# Nanobody side chains at the surface of a YafQ family toxin

The target was a type II toxin-antitoxin system YafQ family toxin from Bacteroidota.

Target sequence: MYRLEYTTNFKKDLKTCKKRGLELHLLQRVIDILQETGTLPNQYRPHKLSGKFEGLWECHIKSDWLLIWQQNDTELVLIMTDTGTHADLY

Starting nanobody (VHH), numbered sequentially along the chain: EVQLVESGGGLVQPGGSLRLSCAASGFTFSSYYMSWVRQAPGKGLEWVAVISSSGSSTDYVDSVKGRFTISRDNAKKSLYLQMNSLRAEDTAVYYCARITVLWWINDDAVGVRGQGTLVTVSS

Folding the sequences together gives this model.
């Protein structure tokens, strides 16, 4: 079980997702699964990022809805940093 | 099964104090942000206070800053709200809540089960 932390940017992104009509309980389901073991089923396509977000993780809640987080497996901490459509986060 | 049980409410005079408690079970309490929310008679839910998973960070609605203190004991799986200098406008049912992403967008994020604890501030 991982401890959750939330950045100010993540909270801002949530407001944008609500305005776009994205179903936030789907995001919560993904976070719940991730928090349990630090892993996600392949359907969410979890992977490490390079470039701008080097060292962060990304997954797909839906085809165009992304979640980005930092994961510390030593301290058992997940830091929710970004979420939104590809266009919003790119 | 997730359970949150609030206690410590009652009738108190203006200027008085109360301490609310919340017993948590059915989840890893120490892994979650926790919150107190309240509902005054005939009103909607109002966020009161939030505390980080470790207890190191807290925040409050402006109307209670300096009067209320949120705290937690992760070993006892308990959340607390110390309420000082109580006013009539603090009269409400108080609920303990586990934070979700819905909480941050001012939706009803309260996964509270059970009935809450009534605080009545009256002379």
């Amino acid at each position: 079980m991982y401890r959750l932390e939330y950045t100010t940017n993540f909270k801002k992104d949530l407001k944008t997702c609500k305005k776009r009509g994205l179903e936030l309980h789907l995001l919560q389901r993904v976070i719940d699964i991730l928090q349990e073991t630090g892993t996600l089923p392949n359907q969410y396509r979890p992977h490490k990022l390079s470039g701008k977000f080097e060292g962060l993780w990304e997954c797909h809640i839906k085809s165009d809805w992304l979640l980005i987080w930092q994961q510390n497996d030593t301290e058992l901490v997940l830091i929710m940093t970004d979420t939104g459509t590809h266009a919003d986060l790119y | 099964e997730v359970q949150l049980v609030e206690s410590g409410g009652g009738l108190v005079q203006p200027g008085g104090s109360l301490r609310l408690s919340c017993a948590a079970s059915g989840f890893t309490f120490s892994s979650y942000y926790m919150s107190w929310v309240r509902q005054a008679p005939g009103k909607g839910l109002e966020w009161v206070a939030v505390i980080s998973s470790s207890g190191s960070s807290t925040d409050y609605v402006d109307s209670v800053k300096g009067r209320f203190t949120i705290s937690r004991d992760n070993a006892k799986k308990s959340l607390y709200l110390q309420m000082n200098s109580l006013r009539a406008e603090d009269t409400a049912v108080y609920y303990c809540a586990r934070i979700t992403v819905l909480w941050w967008i001012n939706d009803d994020a309260v996964g509270v089960r059970g009935q809450g604890t009534l605080v009545t501030v009256s002379s």

Nothing here was measured: all structures and binding outcomes were computational predictions.

## The three CDR loops against the toxin

The first candidate carried p.Thr28Arg in CDR1, and its predicted binding was lower than that of the starting design. The binder's Thr28 had rested against target Met1. The arginine variant could not be placed reliably, so its contacts offered no explanation, and threonine stayed.

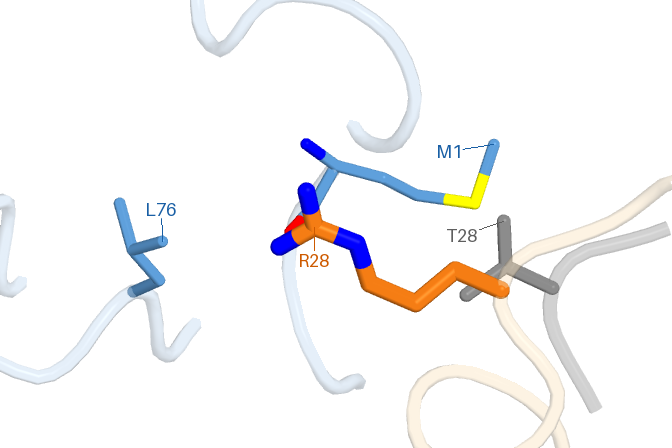
Close-up of p.Thr28Arg near target Met1 and Leu76, with the old side chain in gray, the new one in orange and target residues in blue. Each close-up shows one of several predicted models, with close polar atoms joined by dashes; a bond that most other predictions lack is treated as absent in the text.

When p.Leu102Tyr/p.Asp107Glu was applied to CDR3, modelled binding went down. Binder Leu102 had touched target Leu24, and binder Asp107 had formed a salt bridge with target Lys18. The variant's position on the toxin was uncertain. Either the bulkier ring or the longer acid could have been responsible, and neither was kept.

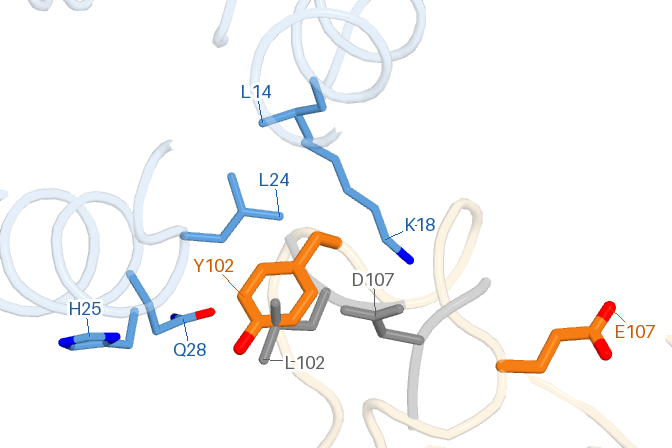
The p.Leu102Tyr/p.Asp107Glu pair with target Leu14, Lys18, Leu24, His25 and Gln28.

After p.Ser53Asn in CDR2, the binder showed a loss in predicted affinity relative to the starting design. Its Ser53 had lain against Arg3 on a target strand. No dependable arrangement emerged for asparagine, so crowding by the larger amide was only a possible cause. Serine was retained.

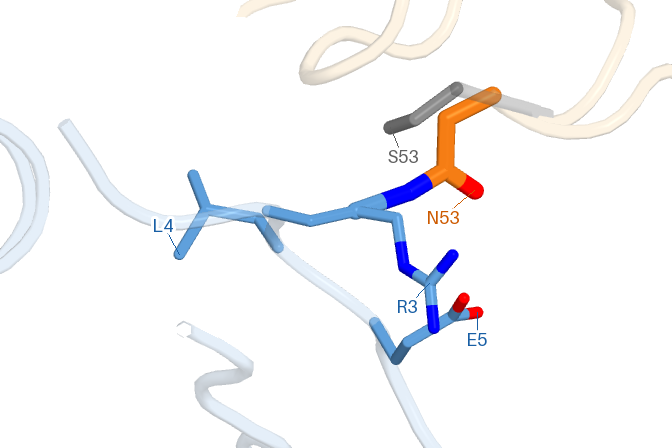
The p.Ser53Asn site beside target Arg3, Leu4 and Glu5.

The p.Ser31Arg candidate, altered in CDR1, underperformed the starting design in computed binding. The backbone of binder Ser31 had made hydrogen bonds to target Gln35 and to the backbone of target Leu4. Such bonds require a close approach, which a long arginine may have hindered, although the variant's geometry was too uncertain to tell. The mutation was dropped.

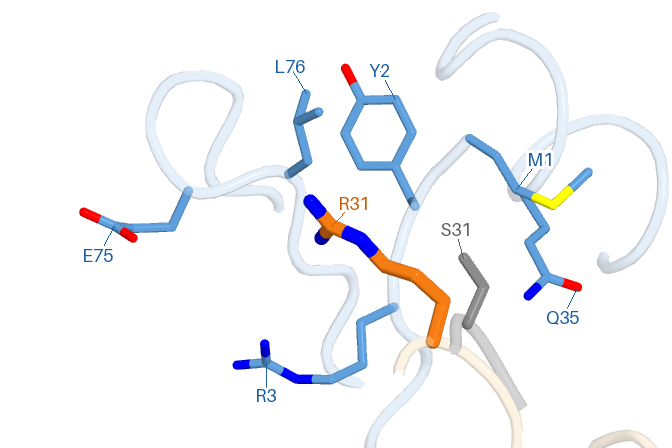
The p.Ser31Arg site among target Met1, Tyr2, Arg3 and Gln35.

For p.Tyr32Phe, also in CDR1, predicted binding was higher than for the starting design. Binder Tyr32 had leaned on target Gln35 and hydrogen-bonded to it. Phenylalanine gave up that bond, kept the packing and also engaged target Met1. A hydrogen bond can be worth little when water could supply it instead, and here a nonpolar ring beside methionine seemed the better trade. This candidate became the best design so far.

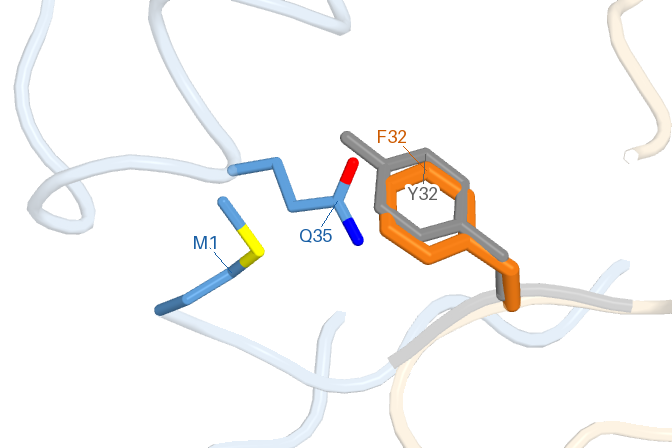
The p.Tyr32Phe mutation with target Met1 and Gln35.

When p.Ser54Lys was added in CDR2, modelled binding went up again. Binder Ser54 had only grazed target Arg3 and Glu5, whereas lysine lay against that arginine, bringing two positive charges close together. Elsewhere, a contact between binder Leu102 and target His25 was lost. Packing along the lysine's long carbon chain may have outweighed the repulsion, though the contacts did not settle this. The mutation was carried forward.

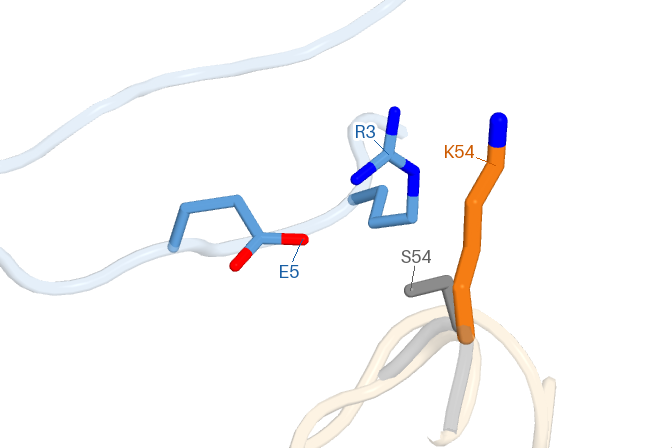
The p.Ser54Lys mutation beside target Arg3 and Glu5.

## CDR3 and the target's helices

After p.Trp104Tyr, the binder showed a large loss in predicted affinity relative to the best design so far. Tyrosine met the same target residues as tryptophan had: Tyr6, Lys11 and Leu14. The contact partners therefore did not explain the drop. The broader double ring of tryptophan presumably covered this surface more fully, and it was retained.

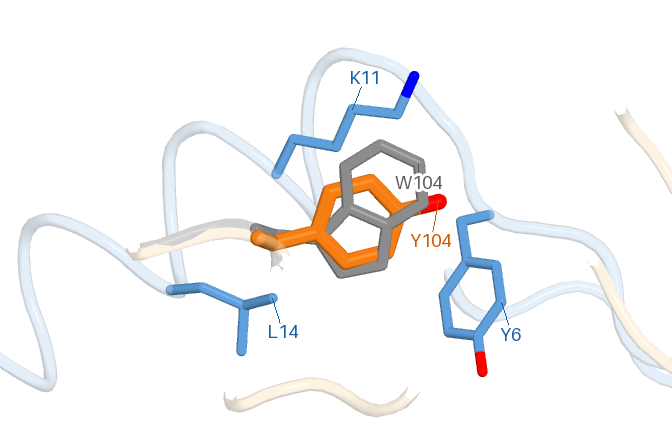
The p.Trp104Tyr mutation with target Tyr6, Lys11 and Leu14.

The p.Val101Ala candidate fell far short of the best design so far in computed binding. Binder Val101 had nestled among target Phe10, Leu14, Leu27 and Gln28. Alanine preserved the backbone hydrogen bond to target Gln28, but its only packing partner was target Tyr6. Removing two methyl groups probably left a largely hydrophobic pocket underfilled, so valine stayed.

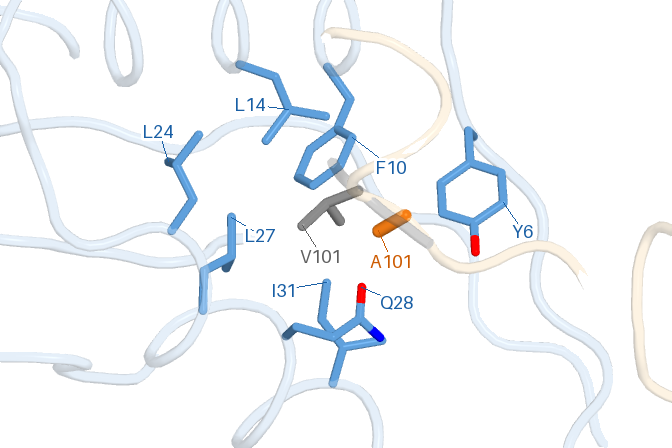
The p.Val101Ala site among target Tyr6, Phe10, Leu14, Leu27 and Gln28.

For p.Val101Ser, predicted binding was much lower than with valine. This variant yielded no trustworthy placement, so its new contacts were unknown. Serine is both small and polar, and its result agreed with that of alanine in suggesting that the pocket around target Phe10, Leu14 and Leu27 needed nonpolar bulk. It too was set aside.

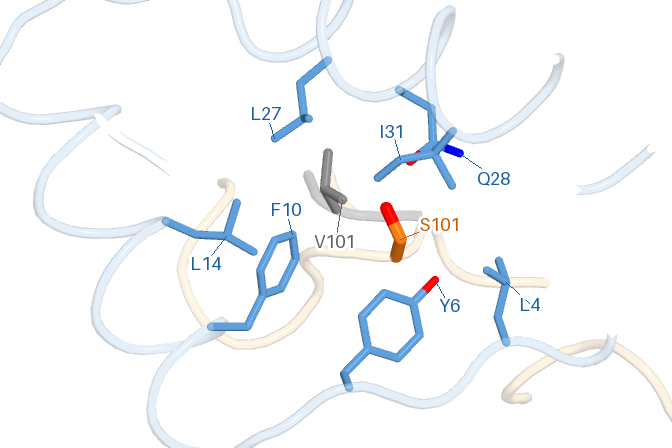
The p.Val101Ser variant laid onto the earlier design's pose, with target Phe10, Leu14, Leu27 and Gln28.

When p.Leu102Ile/p.Trp103Ser was applied, modelled binding rose above that of the best design so far. Binder Ile102 reached target Leu24 and His25, where leucine had reached only the former. Neither tryptophan nor serine at binder position 103 made a lasting contact with the toxin.

Other binder residues shifted too: Tyr33 gained a hydrogen bond to the backbone of target Tyr6, Val101 gained contact with target Leu24, and Trp104 lost contact with target Leu14. The loop may have settled differently, but neither mutation could be credited alone. Both were carried forward.

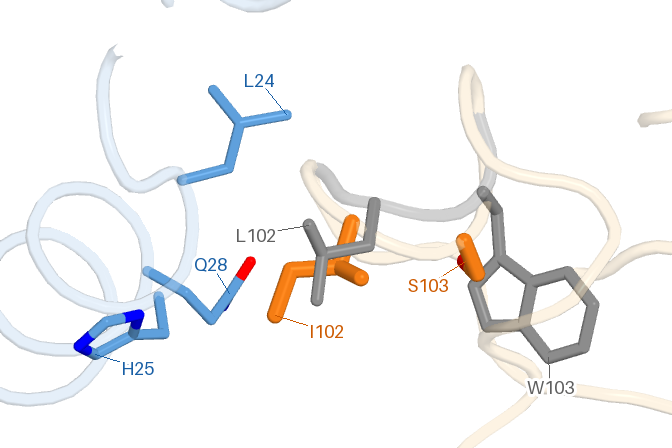
The p.Leu102Ile/p.Trp103Ser pair with target Leu24, His25 and Gln28.

After p.Thr100Tyr, predicted affinity dropped steeply from that of the new best design. Both side chains lay against target Gln28, but the neighboring binder Val101 lost contact with target Phe10 and Leu24 and picked up target Tyr6. The large ring appeared to disturb how valine sat in its pocket, and threonine was kept.

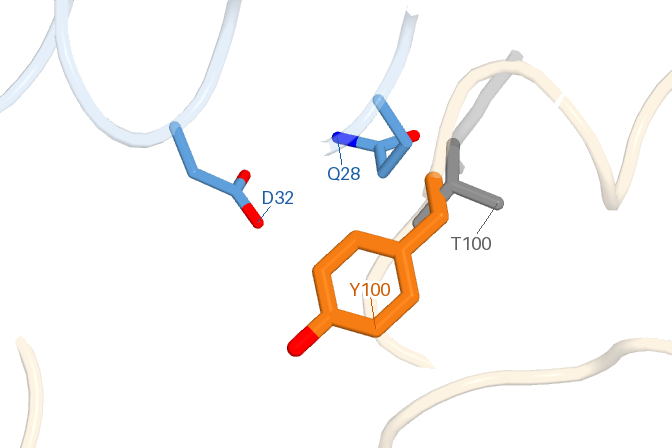
The p.Thr100Tyr mutation near target Gln28 and Asp32.

## The target's N-terminal strand and neighboring helix

The p.Phe32Glu candidate greatly underperformed the best design so far in computed binding. In CDR1, Phe32 had rested on target Met1 and Gln35, while the glutamate variant could not be positioned with confidence. A charged carboxylate, which is costly to withdraw from water, was plausibly a poor substitute for the ring. Phenylalanine remained.

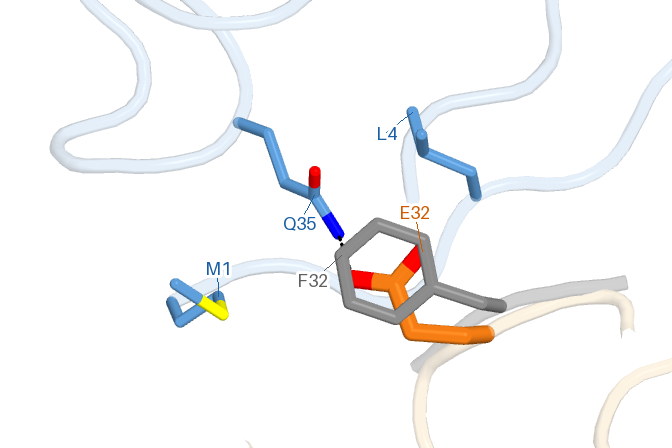
The p.Phe32Glu site with target Met1, Leu4 and Gln35.

For p.Ser52His in CDR2, predicted binding was far lower than for the best design so far. Binder Ser52 had scarcely reached target Glu5, whereas histidine pressed against it and formed a hydrogen bond. However, binder Tyr33 lost its own hydrogen bond to that glutamate, and binder Val101 lost touch with target Leu24. The new contact apparently came at the expense of more useful ones, and the mutation was dropped.

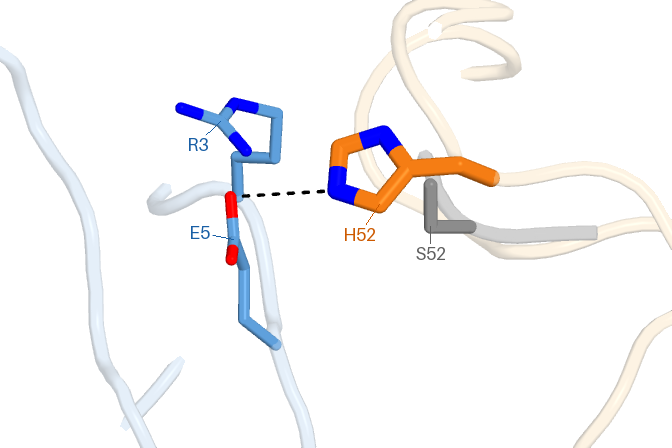
The p.Ser52His mutation beside target Arg3 and Glu5.

When p.Thr100Glu was introduced into CDR3 of the best design so far, modelled binding went down sharply. Glutamate only brushed target Gln28, against which threonine had packed. Binder Val101 and Ile102 both parted from target Leu24, and the isoleucine also left target His25, although binder Trp104 regained target Leu14. As with tyrosine, replacing the compact threonine seemed to unsettle its neighbors, so it stayed.

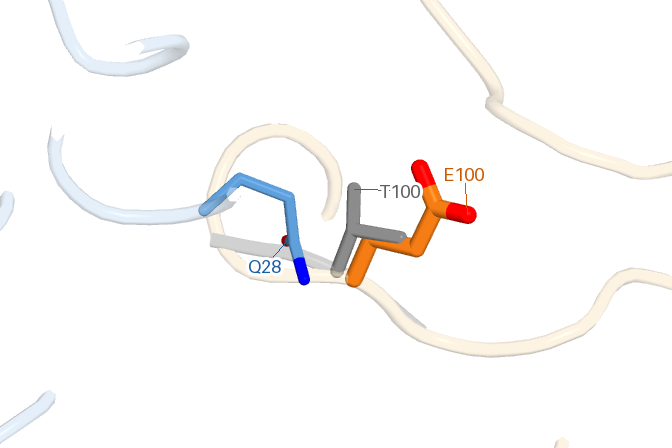
The p.Thr100Glu mutation next to target Gln28.

After p.Phe32Val in CDR1, the binder showed a loss in predicted affinity relative to the best design so far. Valine made only marginal contact with target Gln35 and, unlike phenylalanine, missed target Met1. Binder Ser31 also lost its contact with that methionine. Hydrophobicity alone thus seemed insufficient without the reach of the ring, which was retained.

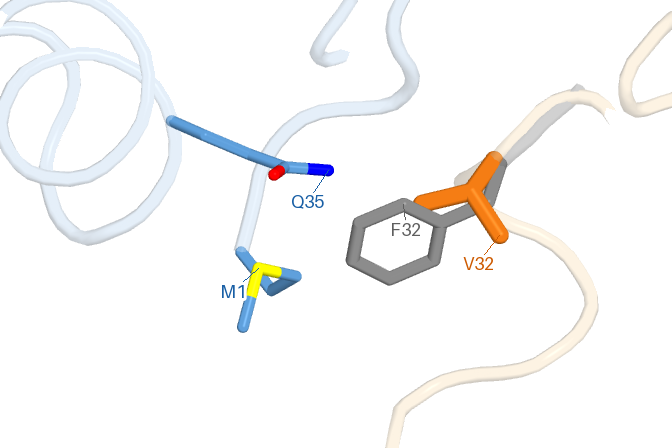
The p.Phe32Val mutation with target Met1 and Gln35.

The p.Ser53Lys candidate trailed the best design so far by a wide margin in computed binding. By this stage, Ser53 in CDR2 both touched target Arg3 and hydrogen-bonded to the backbone of target Leu4. The lysine variant had no reliable bound arrangement and was discarded. Taken with asparagine, it suggested that a small side chain suited this spot beside the strand.

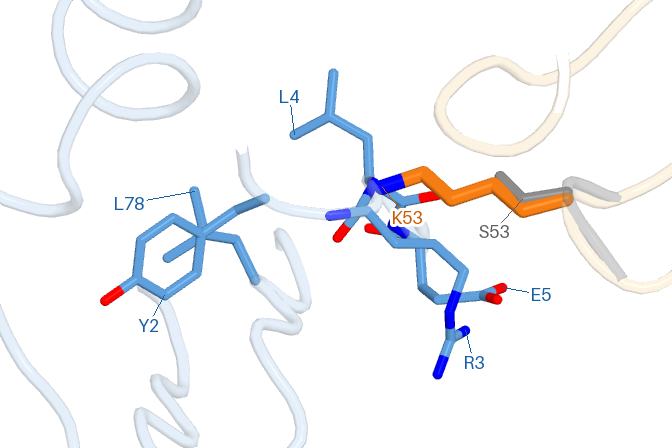
The p.Ser53Lys variant laid onto the earlier design's pose, with target Tyr2, Arg3, Leu4 and Glu5.

For p.Ile102Leu/p.Asp107Pro in CDR3, predicted binding held about steady, and the best design so far was unchanged. Leucine contacted target Leu24 and His25 just as isoleucine had. Binder Asp107 no longer held its early salt bridge, and neither it nor proline made a persistent contact with the toxin. Both mutations seemed tolerated, although opposing effects could have cancelled.

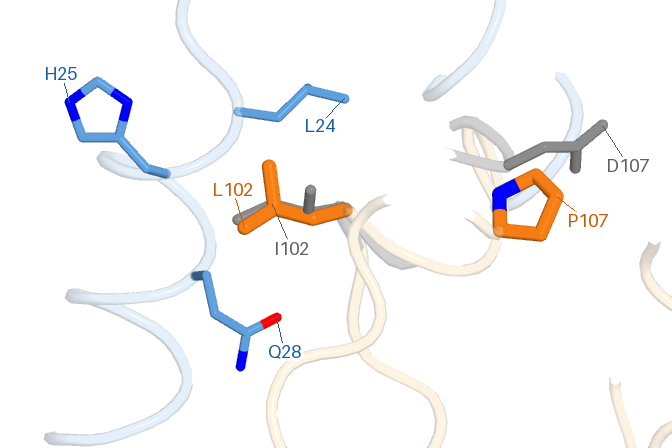
The p.Ile102Leu/p.Asp107Pro pair with target Leu24, His25 and Gln28.

When p.Ser52Leu was applied to CDR2, modelled binding fell far below that of the best design so far. Serine had lightly touched target Glu5, and leucine found no stable partner. The hydrogen bonds from binder Ser31 to target Gln35 and from binder Tyr33 to target Glu5 disappeared, as did the contact of binder Val101 with target Leu24. Like histidine, leucine probably took up room that the surrounding interface needed, and serine was kept.

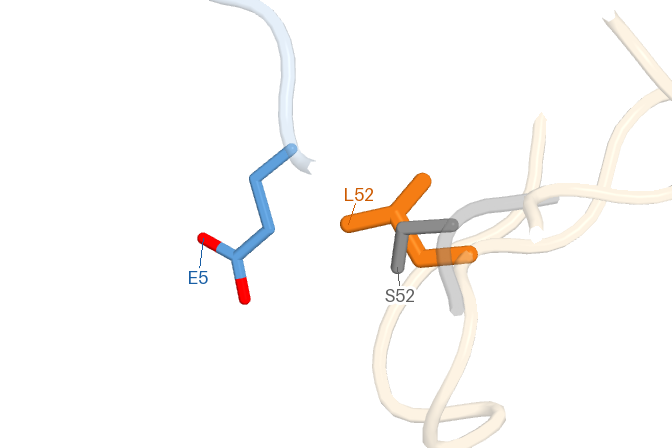
The p.Ser52Leu mutation near target Glu5.

## The whole interface

The best design overall carried p.Tyr32Phe/p.Ser54Lys/p.Leu102Ile/p.Trp103Ser. Its predicted binding was far better than that of the starting design, and its interface was modelled with moderate confidence.

Final sequence: EVQLVESGGGLVQPGGSLRLSCAASGFTFSSFYMSWVRQAPGKGLEWVAVISSKGSSTDYVDSVKGRFTISRDNAKKSLYLQMNSLRAEDTAVYYCARITVISWINDDAVGVRGQGTLVTVSS

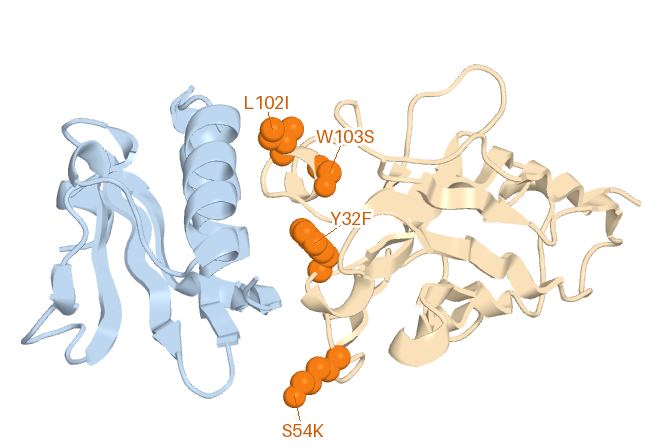
The whole final complex, with the target in pale blue, the binder in pale orange and the side chains that differ from the start as orange spheres.

Along the target's helices, the predictions favored a hydrophobic CDR3. Binder Val101 filled the pocket formed by target Phe10, Leu14, Leu24, Leu27 and Gln28, while binder Trp104 covered target Tyr6 and Lys11. Threonine suited binder position 100, and either isoleucine or leucine appeared acceptable at 102. Binder Ile105 lay against target Leu14, Lys15, Lys18 and Leu24 but was never varied.

Near the target's N terminus, the predictions favored small serines at binder positions 31, 52 and 53, probably because they preserved the hydrogen bonds of binder Ser31, Tyr33 and Ser53 to the target strand. They also preferred phenylalanine at binder position 32, against target Met1 and Gln35, and lysine at 54, against target Arg3 despite the like charge.

The changes to avoid in the binder, by these predictions, were shrinking Val101 or Trp104, replacing the ring at 32 with valine or glutamate, and putting larger side chains at 28, 31, 52, 53 or 100, even where the larger residue offered a new hydrogen bond.